Researcher: The site poses a mixed problem. It is a greasy patch with charged residues, both acidic and basic, along its rim, so a binder has to bury hydrophobic side chains without stranding a charge or a polar group. The target is a response regulator receiver domain-containing protein from Novosphingobium, and the binder is a nanobody. Structures and binding outcomes alike are computer predictions; none of them has been measured.

Target sequence: MHIDSHSSGLSALVVDDNGLIALDTREVLIELGFPEVHIAADGGEALARLAHRSYDWALVDGTLKGGDLECVVGRLDEKGIPLVFVCSQPDGSDIAVERDGRLFIARPYGKKNLAALILPSA
Starting nanobody, the first parent sequence: QVQLQESGGGLVQAGGSLRLSCAASAALSRIFAMGWYRQAPGKERAAAAAAFKGGETIAADSVKGRFTISRDNAKNTVYLQMNSLKPEDTAVYYCAANSESDLNVWYWGQGTQVTVSS

Folding the sequences together gives this model.
């Protein structure tokens, strides 16, 4: 039975154009306890989803095309949705890096790294 | 007003074992993650192990294979079984938990001392 207008648990949005990475990320978030995880392959799809609902957490590929990224981030900020950026520039850290009030995680990331994004930093 | 109550710390010889437990008060509902952080003398507090509502667990590389975390969602309690203890594991161990109502708000226990003698 579907109850489309109501969610009783945590939800997450994954914005990533790499389908295999997005699906792996979704499975990890489900295993961590997000019963509802949506994938948007591009900024247009992300904006369409955000037009009709909100999320408790978001992971956004920082390599999205120019204006798409800025628009998606702006909408997430307007809705107060915490977000983490995926970047392509690893610095050897297993844990997400905070810069200017934003969290970044470098590829490649695994289950341990995603789980750490939810835990408090030291 | 959430209270986390830790127990099980103490003094143990290298190679020994300890089991820590942490119970959250009934006032903390819908706990999403519970885990253990530790702070060794002169070091920053760091995650040791955590258990998530969905059943997934993680552990820091330094304790992987030696520490096992388990969680009883019905009792809002997390346990840390610490085997093959080393002097480097000496630290104050803190229980931490958050709620699905706000993933960014964390509650912390008072800490329990674990001392591993050589």
């Amino acid at each position: 039975m579907h109850i489309d207008s109501h969610s009783s648990g945590l939800s997450a949005l994954v914005v990533d154009d790499n389908g295999l990475i997005a699906l792996d990320t979704r499975e990890v978030l489900i295993e961590l306890g997000f019963p509802e995880v949506h994938i948007a392959a591009d900024g247009g799809e992300a904006l369409a989803r955000l037009a009709h609902r909100s999320y408790d957490w978001a992971l956004v590929d920082g390599t999205l095309k120019g204006g798409d990224l800025e628009c998606v981030v702006g909408r997430l900020d307007e809705k107060g949705i915490p977000l983490v950026f995926v970047c392509s520039q690893p610095d050897g850290s297993d844990i997400a890096v905070e810069r200017d009030g934003r969290l970044f995680i470098a590829r490649p990331y695994g289950k341990k790294n995603l789980a750490a994004l939810i835990l408090p930093s030291a | 007003q959430v209270q986390l109550q830790e127990s099980g710390g103490g003094l143990v010889q290298a190679g020994g074992s300890l089991r820590l437990s942490c119970a959250a008060s009934a006032a903390l509902s819908r706990i999403f993650a519970m885990g253990w952080y530790r702070q060794a003398p002169g070091k920053e507090r760091a995650a040791a192990a955590a258990a998530f509502k969905g059943g997934e667990t993680i552990a820091a590389d330094s304790v992987k294979g030696r520490f096992t975390i388990s969680r009883d969602n019905a009792k809002n309690t997390v346990y840390l079984q610490m085997n093959s203890l080393k002097p480097e594991d000496t630290a104050v161990y803190y229980c931490a938990a958050n709620s699905e109502s706000d993933l960014n708000v964390w509650y912390w226990g008072q800490g329990t001392q674990v001392t591993v003698s050589s």

Where does the nanobody sit?

Modeller: In the predicted complex, its CDR1 and CDR2 cover target residues Leu32, Phe34, Ala115 and Ile118, with target Glu31, Lys111 and Lys112 at the edge. CDR3 reaches target Leu10, Leu119 and Pro120.

Researcher: Start with CDR1. Binder Phe32 lies against target Leu10, Leu32, Gly33, Phe34 and Ile118. Does Phe32Pro improve binding, or is it a liability?

Modeller: It's a liability, with a large predicted loss, so the parent sequence stands. The model no longer settles on a trustworthy pose, which leaves no new contacts to read. Proline is smaller and stiffens the backbone, and that probably suits neither the loop nor the greasy pocket.

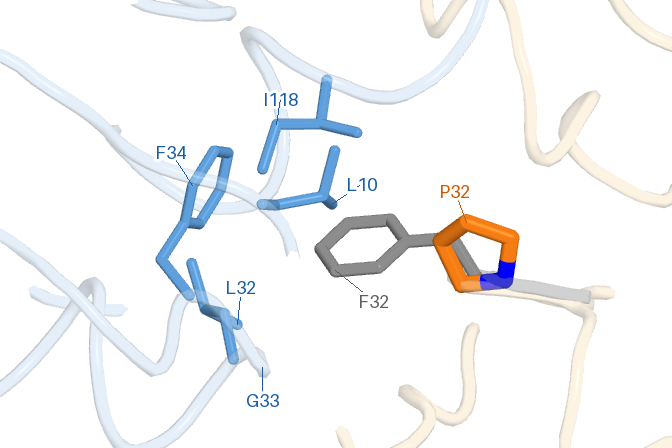
Phe32Pro in CDR1, with the old side chain in gray, the new one in orange and target residues Leu10, Leu32, Gly33, Phe34 and Ile118 in blue. These views use one predicted model apiece and draw its polar contacts as dashes; the text goes by what most predictions agree on, which may be fewer bonds.

Researcher: Binder Gly54, in CDR2, has no side chain, but its backbone hydrogen-bonds with the backbone of target Leu32. Is the Gly54Ser variant predicted to bind the target more strongly?

Modeller: No, it appears to bind far more weakly, and the parent sequence is kept. Again there is no reliable pose. Even a small side chain may be too much where the two backbones meet, though without a pose that is only an inference.

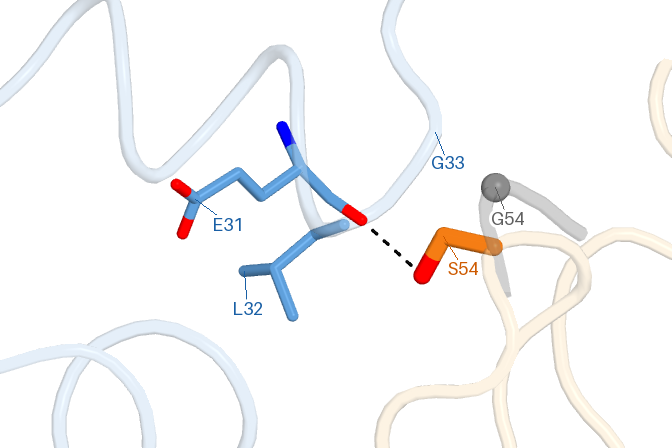
Gly54Ser in CDR2, shown with target residues Glu31, Leu32 and Gly33.

Researcher: Binder Glu56, also in CDR2, forms a salt bridge with target Lys111 and touches target Leu32, but it also sits near target Glu31, a like charge. Does Glu56Tyr compromise binding relative to the parent sequence?

Modeller: No, it's a predicted improvement, and Tyr56 is carried forward in the parent sequence. The tyrosine lies against target Leu32, Lys111 and Ala115, and its side chain hydrogen-bonds to the backbone of target Lys112. The salt bridge goes, and binder Ile58 loses its contacts with target Ala115 and Leu119. A likely reason is that an aromatic ring with one polar group suits this half-greasy edge better than an acid facing another acid.

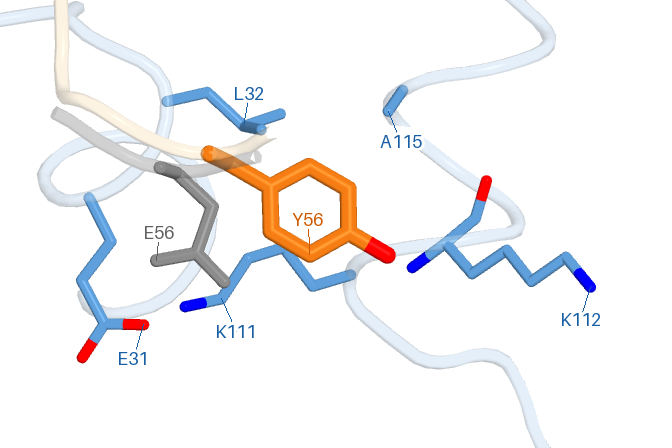
Glu56Tyr in CDR2, shown with target residues Glu31, Leu32, Lys111, Lys112 and Ala115.

Researcher: With Tyr56 in place, return to binder Phe32, which still fills the pocket formed by target Leu10, Leu32, Gly33, Phe34 and Ile118. True or false: Phe32Pro would cost the binder some of its binding to the target?

Modeller: True, much of the binding is predicted to be lost, and the parent sequence doesn't change. No dependable pose emerges here either. Tyr56 doesn't rescue the proline, which fits the idea that the problem lies in CDR1 itself.

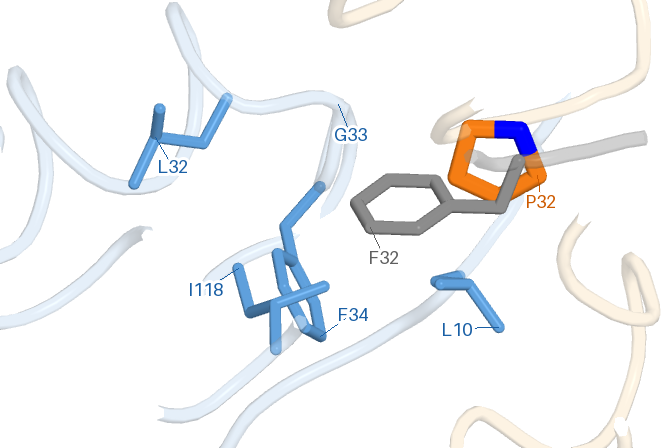
Phe32Pro in the Tyr56 background, shown with target residues Leu10, Leu32, Gly33, Phe34 and Ile118.

Researcher: Binder Gly54 still pairs with the backbone of target Leu32. Does Gly54Tyr leave the binding affinity of the binder intact?

Modeller: No, predicted affinity drops sharply, and glycine stays in the parent sequence. The model cannot place this mutant with confidence. Tyrosine is far bulkier than glycine, so crowding is the simplest inference.

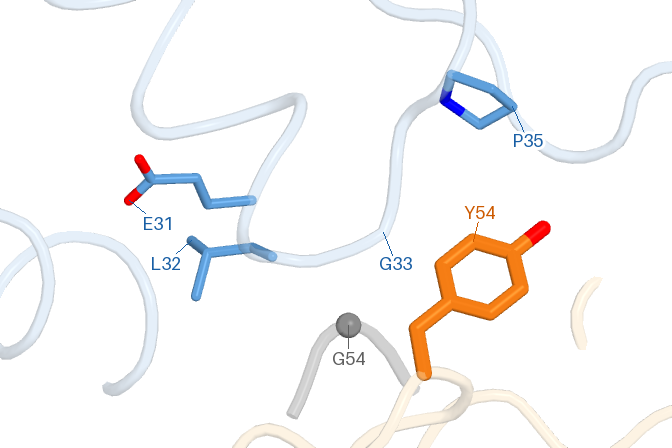
Gly54Tyr in CDR2, shown with target residues Glu31, Leu32, Gly33 and Pro35.

Researcher: Arginine at the same position would put a positive charge near target Glu31, at the expense of the glycine that pairs with target Leu32. Does Gly54Arg make this binder a better binder?

Modeller: No, a worse one by prediction, though the loss is smaller than for serine or tyrosine. The parent sequence is retained. Arg54 touches target Glu31, Leu32 and Gly33, but the backbone hydrogen bond with target Leu32 is gone. Attraction to the glutamate may soften the loss without making up for it.

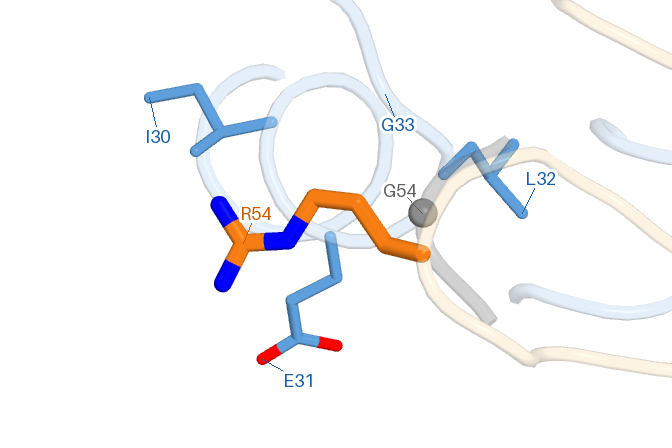
Gly54Arg in CDR2, shown with target residues Ile30, Glu31, Leu32 and Gly33.

Researcher: In the current parent sequence, binder Ile58 in CDR2 touches only target Lys112. Does Ile58Asp improve binding, or is it a liability?

Modeller: It improves binding, according to the prediction, so the parent sequence now has both Tyr56 and Asp58. Asp58 stays against target Lys112 and forms a salt bridge with it, while the backbone of neighbouring Ala59 gains a hydrogen bond to the same lysine. The inference is simple: an acid answers a lysine's charge, and a greasy isoleucine can't.

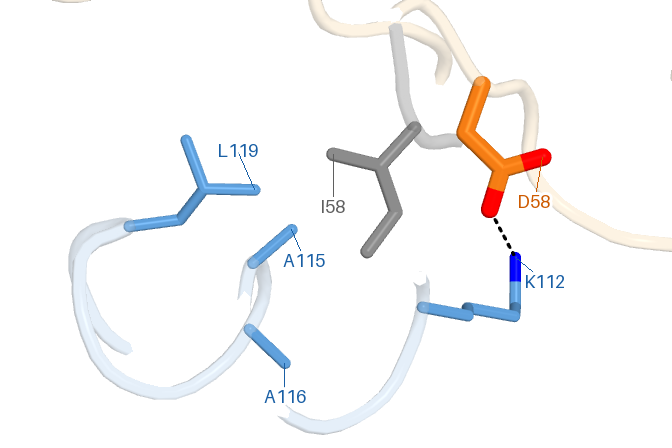
Ile58Asp in CDR2, shown with target residues Lys112, Ala115, Ala116 and Leu119.

Researcher: Binder Phe52, another CDR2 residue, contacts target Leu32, Ala115, Ile118 and Leu119. Is the Phe52Leu variant predicted to bind the target more strongly?

Modeller: No, it appears to bind much more weakly, and Phe52 remains. Leu52 reaches only target Leu32. The backbone hydrogen bonds from binder Gly54 to target Leu32, and from binder Gly55 and Tyr56 to target Glu31, disappear as well. Leucine is probably too small to fill the space the ring occupied.

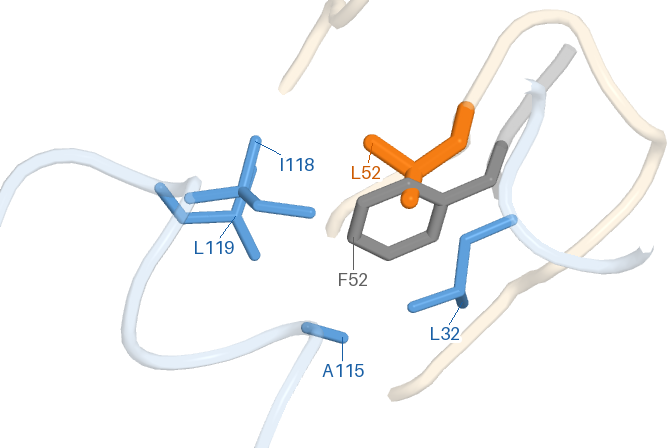
Phe52Leu in CDR2, shown with target residues Leu32, Ala115, Ile118 and Leu119.

Researcher: Back in CDR1, tyrosine would keep the ring of Phe32, which contacts target Leu10, Leu32, Gly33, Phe34 and Ile118, and add a hydroxyl. Does Phe32Tyr compromise binding relative to the parent sequence?

Modeller: Yes, it compromises it badly in the prediction, so the phenylalanine is kept. Tyr32 holds all five contacts and even adds a side-chain hydrogen bond to the backbone of target Leu32. Yet the CDR2 backbone bonds to target Leu32 and Glu31 vanish. A polar hydroxyl in a mostly greasy pocket may be what shifts the fit.

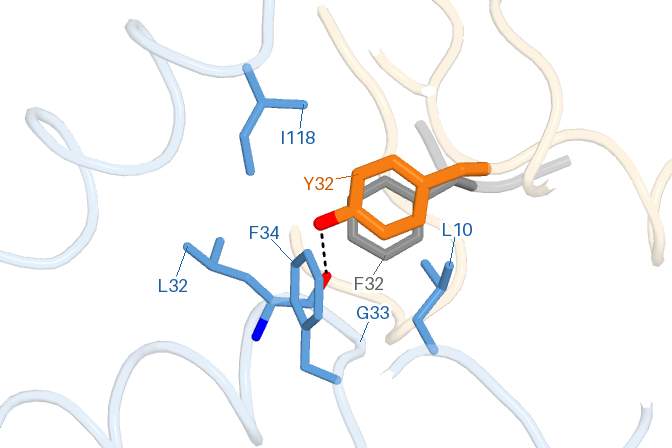
Phe32Tyr in CDR1, shown with target residues Leu10, Leu32, Gly33, Phe34 and Ile118.

Researcher: What about a greasy side chain without a ring, in place of Phe32 and its same five contacts? True or false: Phe32Leu would cost the binder some of its binding to the target?

Modeller: False; binding is predicted to be retained, at about the same level. With no gain, the parent sequence keeps Phe32. Leu32 on the binder still meets target Leu10, Gly33, Phe34 and Ile118, but misses target Leu32. Binder Gly55 and Tyr56 lose their backbone bonds with target Glu31, and Tyr56 no longer touches that residue. The pocket seems to accept a nonpolar side chain even when it isn't aromatic.

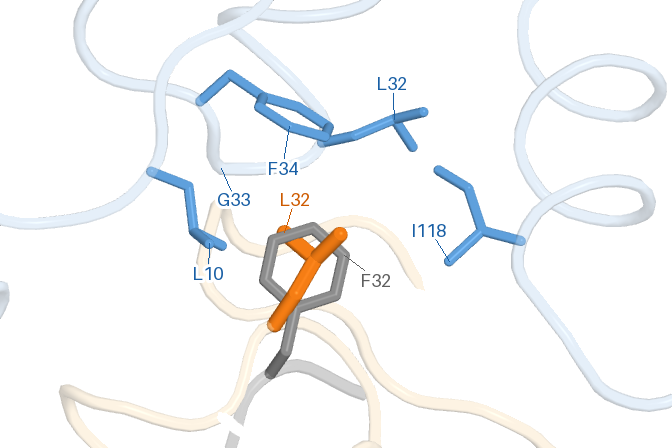
Phe32Leu in CDR1, shown with target residues Leu10, Leu32, Gly33, Phe34 and Ile118.

Researcher: Now consider putting the original acid back at position 56. Tyr56 contacts target Glu31, Leu32, Lys111 and Ala115, shares a backbone hydrogen bond with target Glu31, and bonds through its side chain to the backbone of target Lys112. Does Tyr56Glu leave the binding affinity of the binder intact?

Modeller: No, predicted affinity falls steeply, and Tyr56 stays. The model finds no convincing pose. One inference is that a glutamate here, now with Asp58 nearby as well as target Glu31, gathers too much negative charge.

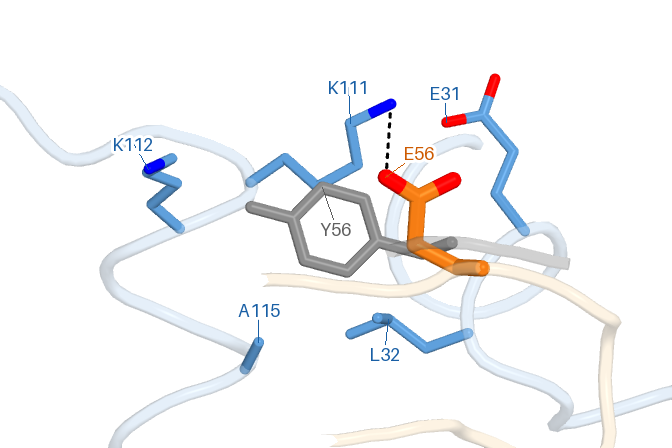
Tyr56Glu in CDR2, shown with target residues Glu31, Leu32, Lys111, Lys112 and Ala115.

Researcher: Asp58 is also new since proline was last considered at position 32, where Phe32 keeps its five target contacts. Does Phe32Pro make this binder a better binder now?

Modeller: No, a much worse one by prediction, so the parent sequence is untouched. The pose is uncertain once more. Proline fares badly in all three backgrounds, which again points to its stiffness or small size.

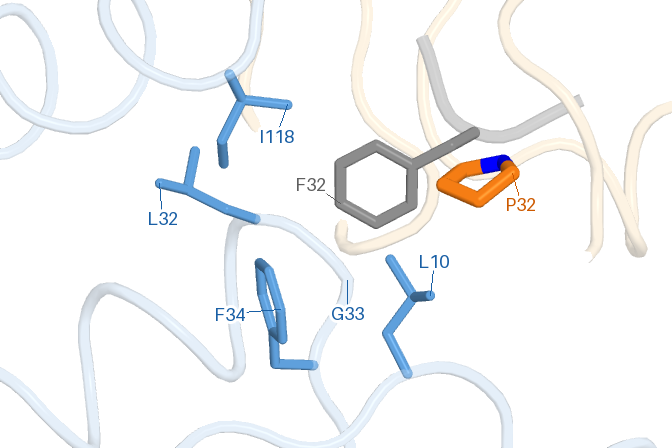
Phe32Pro in the Tyr56 and Asp58 background, shown with target residues Leu10, Leu32, Gly33, Phe34 and Ile118.

Researcher: Isoleucine is a branched alternative to Phe52, which covers target Leu32, Ala115, Ile118 and Leu119. Does Phe52Ile improve binding, or is it a liability?

Modeller: It's a liability, with a large predicted loss, and Phe52 is retained. Ile52 still touches all four target residues, but the backbone bonds from binder Gly55 and Tyr56 to target Glu31 are lost, as is Tyr56's contact with it. Those same losses came with Phe32Leu, which was neutral, so the contacts don't explain the drop. The missing aromatic ring may matter.

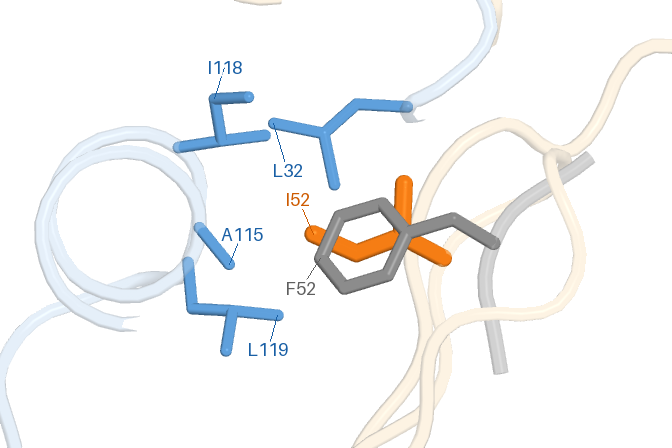
Phe52Ile in CDR2, shown with target residues Leu32, Ala115, Ile118 and Leu119.

Researcher: Then a larger ring for Phe32, against the same five target residues. Is the Phe32Trp variant predicted to bind the target more strongly?

Modeller: No, it appears to bind far more weakly, and the parent sequence holds. Trp32 touches target Leu10, Gly33, Phe34 and Ile118, and its side chain bonds to the backbone of target Leu32. Binder Arg45 also picks up target Ala122. However, binder Gly54 loses its backbone bond with target Leu32. Tryptophan is probably too bulky here, and it brings a polar group, as tyrosine did.

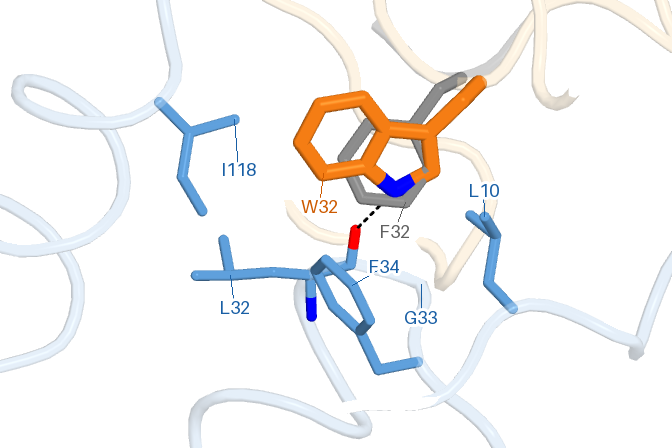
Phe32Trp in CDR1, shown with target residues Leu10, Leu32, Gly33, Phe34 and Ile118.

Researcher: Histidine is another option for Gly54 and its backbone pairing with target Leu32. Does Gly54His compromise binding relative to the parent sequence?

Modeller: Yes, severely, by prediction, so Gly54 remains. His54 touches target Gly33, but the pairing with target Leu32 is lost, along with the backbone bonds from binder Gly55 and Tyr56 to target Glu31. As with the other replacements, a side chain seems to intrude where glycine has none.

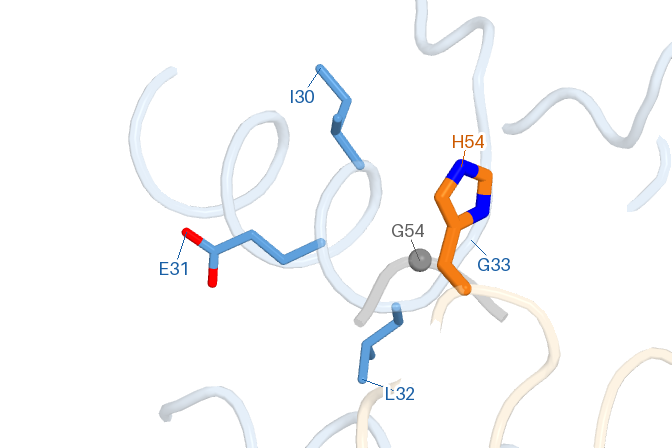
Gly54His in CDR2, shown with target residues Ile30, Glu31, Leu32 and Gly33.

Researcher: Asparagine at 56 would be polar but uncharged, replacing a tyrosine that spans target Glu31, Leu32, Lys111, Lys112 and Ala115. True or false: Tyr56Asn would cost the binder some of its binding to the target?

Modeller: True, and the predicted loss is large; the parent sequence keeps Tyr56. No pose can be trusted. Asparagine avoids the charge problem but is small and has no ring, so it probably can't cover the same surface.

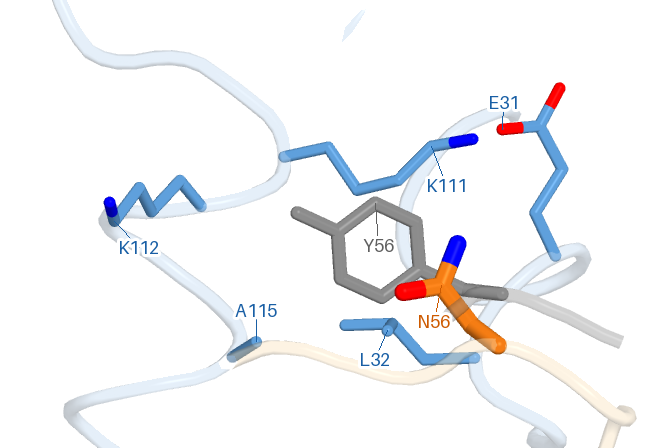
Tyr56Asn in CDR2, shown with target residues Glu31, Leu32, Lys111, Lys112 and Ala115.

Researcher: In CDR3, binder Leu103 rests on target Leu10 and Phe34. Does Leu103Phe leave the binding affinity of the binder intact?

Modeller: Yes, predicted affinity is about the same, and without a gain Leu103 stays. Phe103 keeps both contacts and adds target Trp57 and Ile118. Meanwhile, binder Gly55 and Tyr56 lose their backbone bonds with target Glu31, and Tyr56 loses its side-chain bond to the backbone of target Lys112. The gains and losses may roughly cancel.

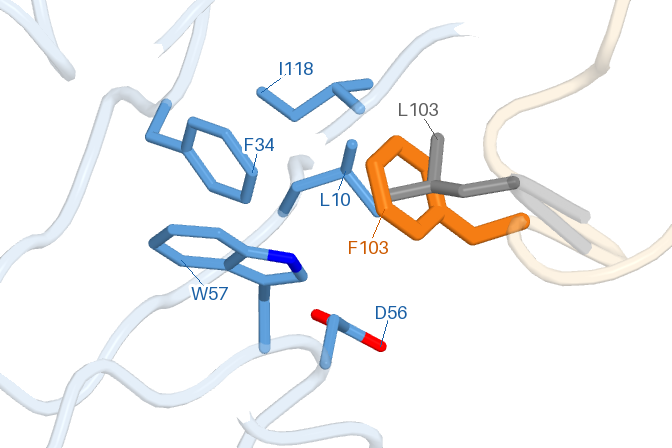
Leu103Phe in CDR3, shown with target residues Leu10, Phe34, Asp56, Trp57 and Ile118.

Researcher: Which design comes out best overall?

Modeller: The parent sequence with Glu56Tyr and Ile58Asp, predicted to bind far better than the starting nanobody. Confidence in its modelled interface is only moderate.

Best design: QVQLQESGGGLVQAGGSLRLSCAASAALSRIFAMGWYRQAPGKERAAAAAAFKGGYTDAADSVKGRFTISRDNAKNTVYLQMNSLKPEDTAVYYCAANSESDLNVWYWGQGTQVTVSS

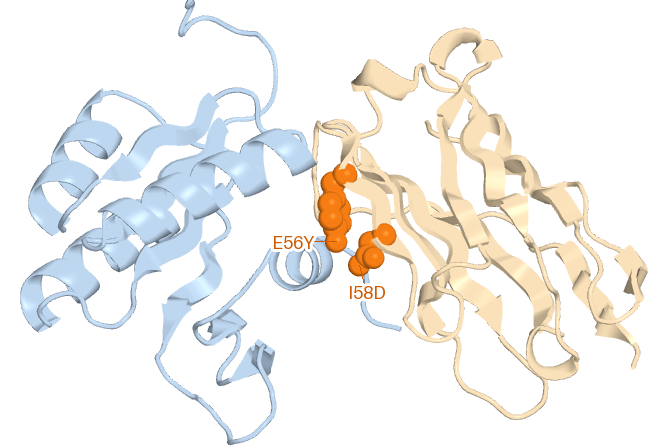
The whole complex, with the target in pale blue, the nanobody in pale orange and the side chains that differ from the start, Tyr56 and Asp58, as orange spheres.

Researcher: So what does this target want from a binder?

Modeller: The predictions favor a greasy core with a polar, charge-matched edge. At binder position 32, they favor a nonpolar side chain of moderate size: phenylalanine or leucine serves, while proline, tyrosine and tryptophan do not. Position 52 favors phenylalanine, since leucine and isoleucine both lose heavily, even though isoleucine keeps the direct contacts.

Position 54 favors glycine, which lets the backbone pair with target Leu32. Serine, tyrosine, arginine and histidine all lose there, arginine least. Position 56 favors tyrosine, which covers target Leu32, Lys111 and Ala115 and reaches the backbone of target Lys112; glutamate and asparagine fall short. Position 58 favors aspartate over isoleucine, to pair with target Lys112, though no other side chain has been compared there. At 103, leucine and phenylalanine look equivalent.

The things to avoid are an acid at position 56 facing target Glu31, added polarity or excess bulk at position 32, and any side chain at position 54. Keeping contacts is no guarantee either: Phe32Tyr and Phe52Ile both keep theirs and still lose badly in the predictions.